The binder covered a mostly helical face of a Streptomyces HEAT repeat domain-containing protein, where tryptophan, methionine and leucine side chains lay among acidic and amide groups. The structures and outcomes described here all came from computation, and none was checked by experiment.

Target sequence, possibly one domain of the protein: MSRQLAEVEIARTRWEDFRTLGARADGVPDALRRLLAAGGEDEAMGAYWDLENVVVVQGQLHSAALPTVSVLLAGLLDELSADARDLVLELLQQIVMGESDRDEAALGNTDLGDRCREAARAGLWLVYRELGTRRRETAEAILERIEDDKPRLAAYLAGVRGK

Starting minibinder, 85 residues: MEELKKRLKRVAYRHMKKNWGNYGIRSALTWIGDGAMHAPEDTPEGLMEALEEAKEEAPSIYGLSEEDLEEAVEELRREIEEAAA

A model of the two together, with the target as the first chain:
Amino acid sequence: MSRQLAEVEIARTRWEDFRTLGARADGVPDALRRLLAAGGEDEAMGAYWDLENVVVVQGQLHSAALPTVSVLLAGLLDELSADARDLVLELLQQIVMGESDRDEAALGNTDLGDRCREAARAGLWLVYRELGTRRRETAEAILERIEDDKPRLAAYLAGVRGK
Amino acid sequence: MEELKKRLKRVAYRHMKKNWGNYGIRSALTWIGDGAMHAPEDTPEGLMEALEEAKEEAPSIYGLSEEDLEEAVEELRREIEEAAA
């Protein structure tokens, strides 16, 4: 199915309500569109660097990271090139590993890490699906951070590693 | 300068691809590549300074040794040095 589910998430989000590093807030929707539409490595890589170090910087989350999680999860439901899918999952990993940037915490947003991890749990099975792909190691790292049912995670990892 | 920055991003990305799933190494490589793109001086000397600062800082931020990044940093340094010649 070639619907642009991620575009629905992008369009329904009021990006002006969210912050990024510096004056780059307005570029996030277009960078997400470029990443998800990338047909090859160069396009995917270029879009990725307009997102990392913008919504998440050195493990520090800016508030735009939160709606970005929802867009990435919707993107995983769409048809993506292999390069785009790799970087969607890598960006998701960067976000779920992060914690609130100091400036965000000063504004009262002290829990962006927990909120992003909770948002990522809405796509838990999309991440489990990647255990059977070349993105297995990235999927494992994400699940370690967002899967609360540790016995379930252990069972799936044992099955994948035993194969 | 734009061609140099493009080459640096490609080098960093190549090393990232070798390390998918390794949060620390990949994060450091992304930051080093971005740092080179946003150096305070838009010259090979400015890019070299940004690279050296990122090399110094990234290991402590991501829990890495300097050896973890050595191959990528040396390749990036070589690209900048060749452009400055």

Binder helix 1 lay against target E41, D42, M45, W49 and L87, while the following loop and helix 2 reached target E52, N53, Q58, E90, Q93 and Q94. Every mutation was made in the binder, on the running best.

A12L+S27H was strongly favored by the calculation and became the running best. L12 kept alanine's contact with target W49, plausibly covering more of the indole. H27 exchanged serine's hydrogen bond to target Q94 for packing against Q93 and Q94. The binder also shifted, bringing its Y23 against target E137, so neither mutation could be credited alone.

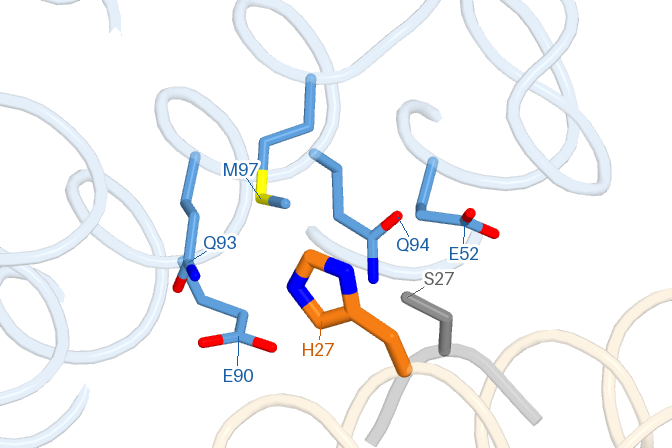
S27H beside target E90, Q93, Q94 and M97, with the old side chain gray, the new one orange and target residues blue. Throughout, dashed lines are the polar contacts of just the one model drawn; some don't hold up in repeat predictions, and the text doesn't count them.

Y23N was less likely to bind, by the model. In helix 2, the tyrosine had rested against target Q93, M97, E137 and A141. Asparagine kept the E137 contacts and hydrogen-bonded to Q93 but no longer reached M97 or A141, suggesting that polar bonds did not replace the ring's nonpolar coverage.

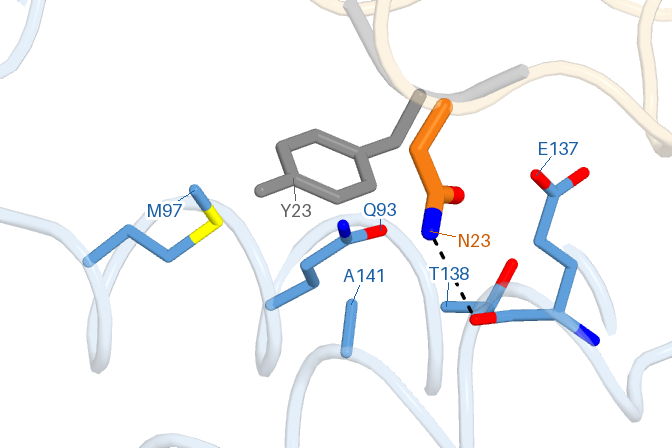
Y23N with target Q93, M97, E137 and A141.

The calculation favored G24K, which was carried forward. Neither residue at this helix 2 position made lasting contact with the target, so contacts did not explain the gain. Lysine may have steadied the helix or complemented the target's negative charge from a distance.

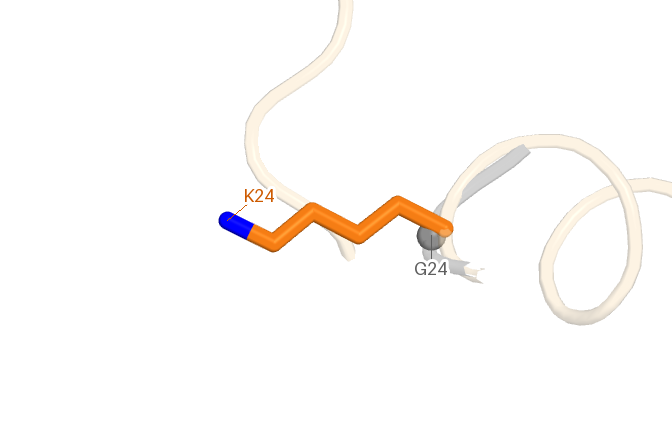
G24K, with no target residue near enough to draw.

K6E+K55Y was far less likely to bind, by the model. Neither lysine, in helices 1 and 3 respectively, had consistently touched the target. The variant could not be placed reliably, leaving no new contacts to interpret.

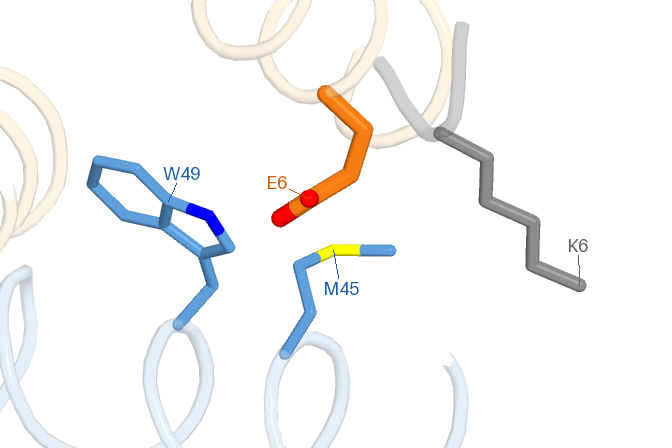
K6E laid onto the earlier design's pose, near target M45 and W49.

R26F+D34Y, both in helix 2, was heavily disfavored by the calculation. R26 had formed salt bridges with target E90 and E137 and hydrogen bonds with Q93 and T138, whereas phenylalanine only leaned on Y48, E90 and Q94. Binder Y34 met target N53, giving up aspartate's hydrogen bond to the Q58 backbone, and the pose moved. Aromatic packing apparently substituted poorly for these polar links.

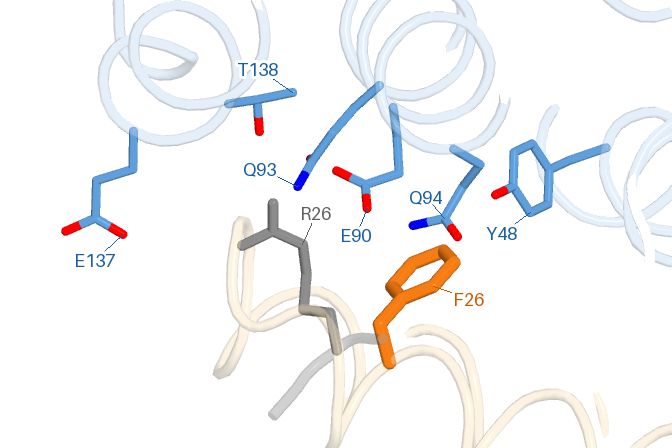
R26F among target Y48, E90, Q93, Q94, E137 and T138.

N22D left the modelled likelihood of binding about the same and was not kept. This loop asparagine had only grazed target E137, and aspartate made no persistent contact, so there was probably little to lose.

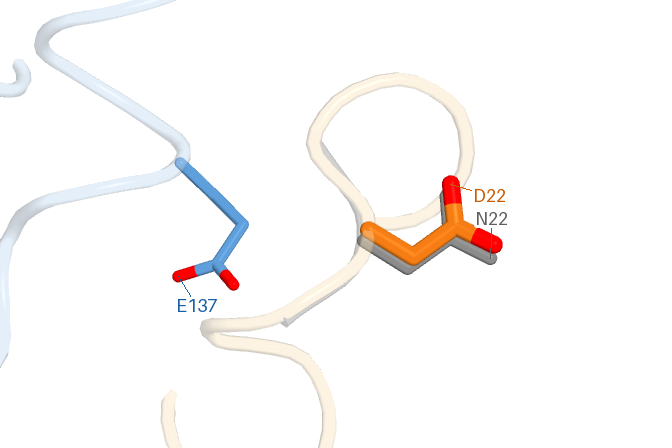
N22D beside target E137.

By the model, K6E+H27S was more likely to bind, and it became the running best. The restored serine regained its hydrogen bond to target Q94 in place of histidine's packing, while binder E6 stayed off the interface. That bond may have helped, although neither mutation was isolated. In hindsight, the result pointed to A12L for the first gain and K55Y for the unplaceable design.

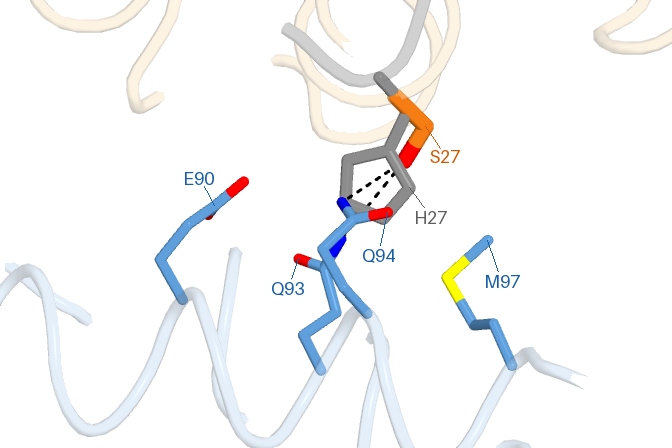
H27S with target E90, Q93, Q94 and M97.

The calculation strongly disfavored N22Y+S27Y. Binder position 22 still only brushed target E137, while Y27 traded the hydrogen bond to target Q94 for packing against Q94 and M97. As with histidine, a ring may have suited this site less than a small hydroxyl side chain.

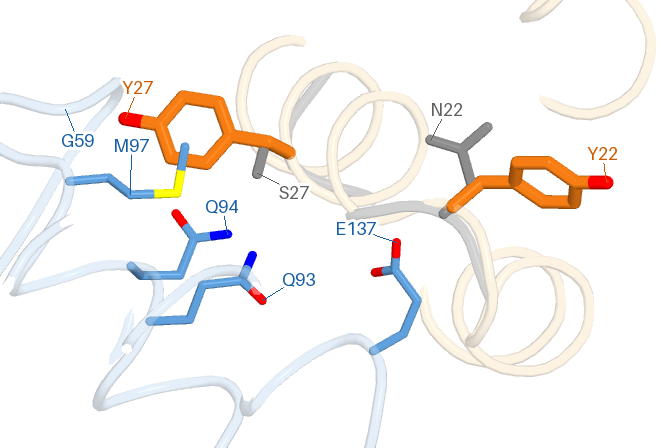
S27Y and N22Y near target Q93, Q94, M97 and E137.

K9A+W20Y made binding much less likely, by the model. In helix 1, A9 touched target M45 and W49 but lacked K9's backbone hydrogen bond with W49, and binder M16 also left that tryptophan. In the loop, W20 had lain against target E90, whereas tyrosine hydrogen-bonded to D86. Either change could have been responsible.

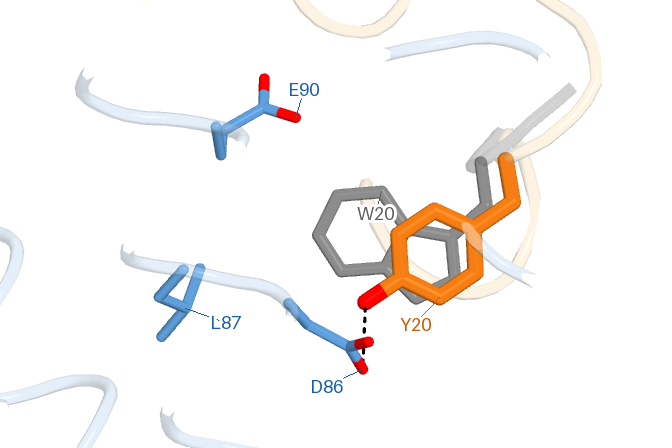
W20Y with target D86, L87 and E90.

R10K was neither favored nor disfavored by the calculation, and arginine stayed. Lysine preserved this helix 1 position's contact with target M45 but lost the salt bridge to D42, which suggested that the bridge contributed little.

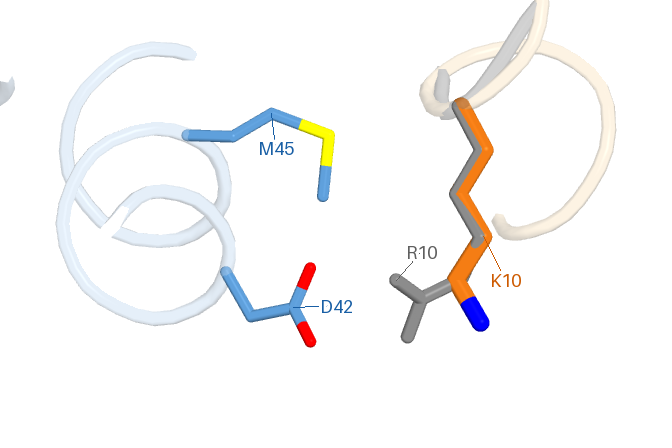
R10K beside target D42 and M45.

With L12F+D34V, the model made binding far less likely. F12 reached target M45 as well as W49, while V34 kept contact with target Q58 but lost V57 and the backbone hydrogen bond. Binder Y13 and T30 also parted from target L87 and W49, respectively. Removing aspartate's charge from beside target E52 evidently did not offset these changes.

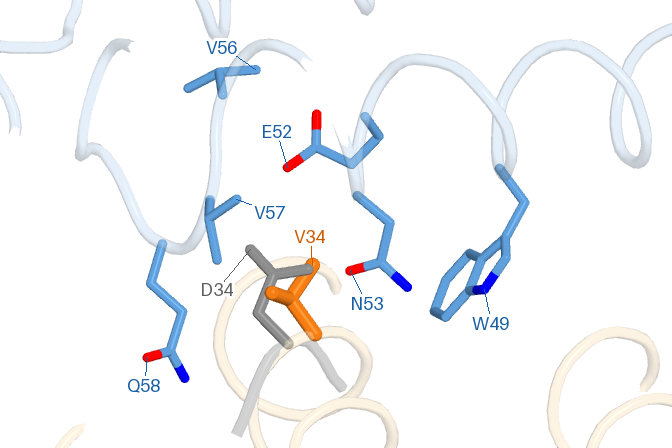
D34V near target E52, N53, V57 and Q58.

L12S+N22L was sharply disfavored by the calculation. Serine scarcely reached target W49, where leucine had packed, and L22 lost asparagine's faint contact with target E137. Binder R26 also lost its salt bridge to that glutamate. Uncovering the indole seemed the likelier cause, though it was not tested separately.

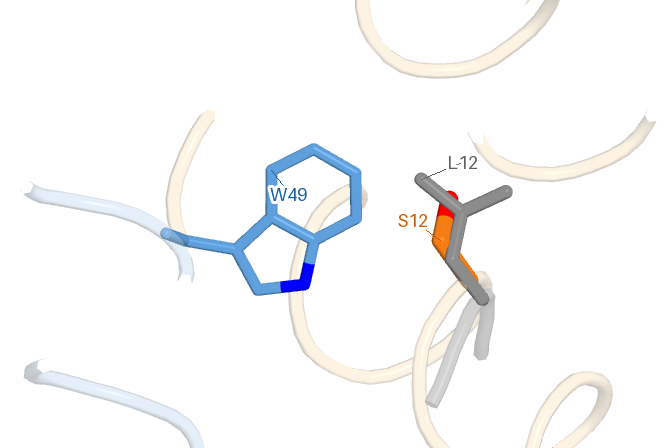
L12S beside target W49.

M37S lowered the likelihood of binding, by the model. This helix 2 methionine had only skimmed target N53, and serine gained a hydrogen bond to it, so the contacts did not account for the decline. Serine's weaker helix preference was one possibility.

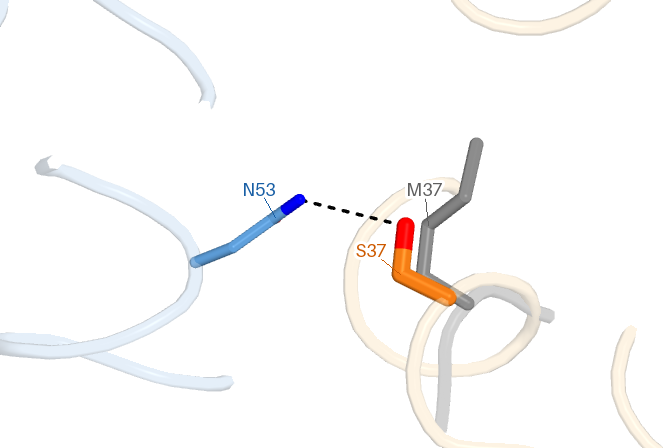
M37S beside target N53.

The calculation disfavored L12F+K17Y by a wide margin. F12 remained on target W49. In helix 1, Y17 replaced lysine's salt bridge to target E41 with a hydrogen bond to its backbone and added contact with M45. Binder Y13 lost target E41 and L87, hinting that the larger rings had disturbed how the helix sat.

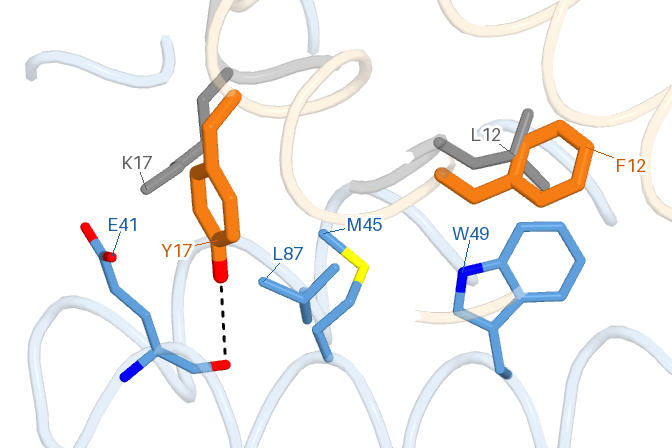
K17Y and L12F with target E41, M45, W49 and L87.

Y23R+D34V was much less likely to bind, by the model. Arginine retained most of tyrosine's contacts but not target M97, and valine again lacked the hydrogen bond to the target Q58 backbone. Binder R26 also lost its hydrogen bond to target Q93. Extra positive charge near target E137 apparently could not compensate.

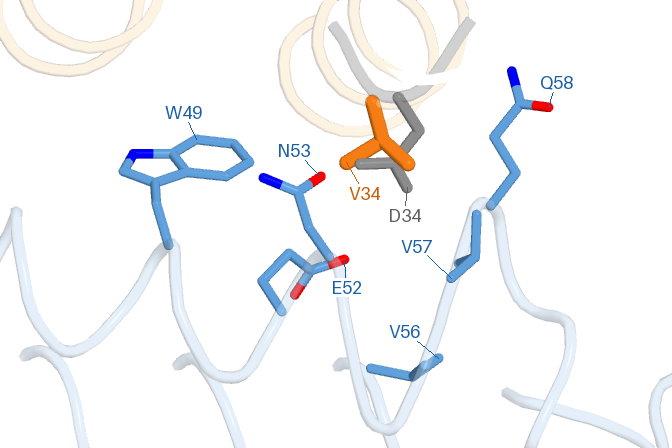
D34V with target W49, E52, V57 and Q58.

Y13H+A54L was disfavored by the calculation. The smaller H13 in helix 1 kept target M45 and L87 but lost E41, while position 54 in helix 3 remained in marginal contact with target Q58. Binder M16 and T30 both slipped off target W49, so looser packing was a plausible cause.

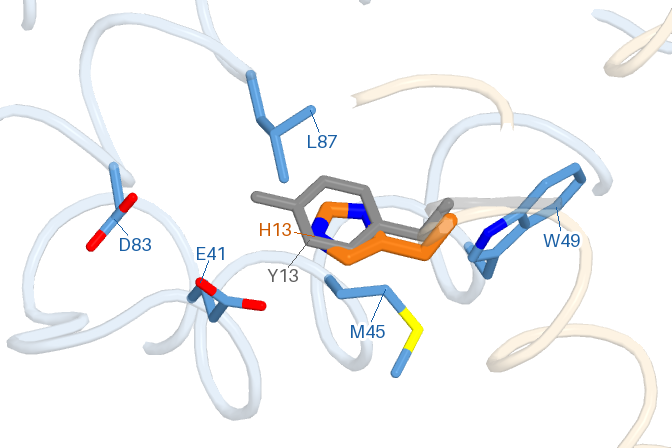
Y13H among target E41, M45, W49 and L87.

For G21K+R26Q, binding was far less likely, by the model. Glutamine made only slight contact with target E90, losing arginine's salt bridges and hydrogen bonds. K21 lost glycine's faint contact with target E137 and may have strained the loop. As with phenylalanine, the absence of a positive charge at binder position 26 offered a likely explanation.

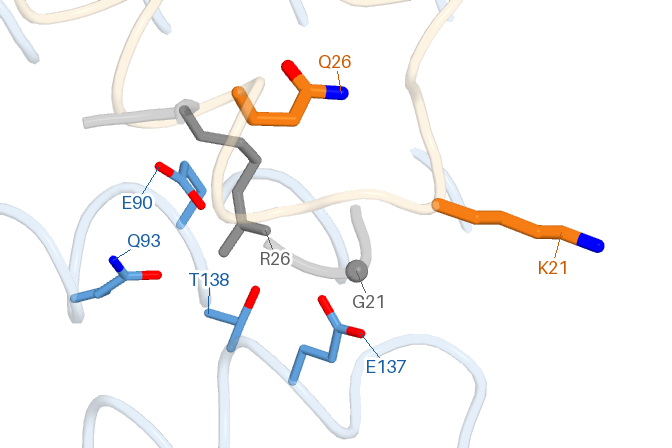
R26Q and G21K near target E90, Q93, E137 and T138.

The overall best design was K6E+A12L+G24K, with position 27 back to serine. The calculation strongly favored it over the start and predicted its interface with confidence.

Final sequence: MEELKERLKRVLYRHMKKNWGNYKIRSALTWIGDGAMHAPEDTPEGLMEALEEAKEEAPSIYGLSEEDLEEAVEELRREIEEAAA

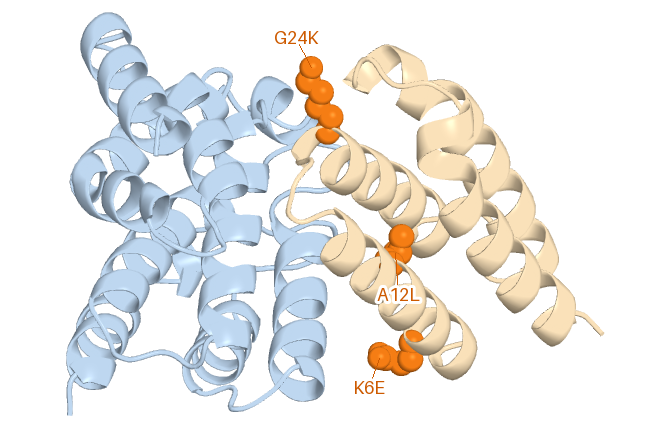
The final complex, with the target pale blue, the binder pale orange and side chains that differ from the start as orange spheres.

Taken together, the predictions favored nonpolar cover for target W49 and M45, surrounded by well-placed polar groups. On binder helix 1, that meant a medium aliphatic side chain, leucine, at 12, alongside Y13 and M16, with K9 against target W49 and K17 paired with target E41. Binder W20 and Y23 supplied aromatic surfaces for target E90 and the M97 and A141 patch, respectively. On helix 2, the predictions favored arginine at 26 between target E90 and E137, a small hydrogen-bonding serine at 27 for target Q94, and aspartate at 34 for the target Q58 backbone. Most of these preferences were inferred from paired mutations.

Single mutations supported keeping binder Y23 and M37 and placing lysine rather than glycine at 24, while positions 10 and 22 tolerated conservative changes. The predictions argued against designs with serine or phenylalanine at 12, a ring at 27, or a replacement for R26 or D34. A new hydrogen bond or aromatic contact was not, by itself, a sign of better predicted binding.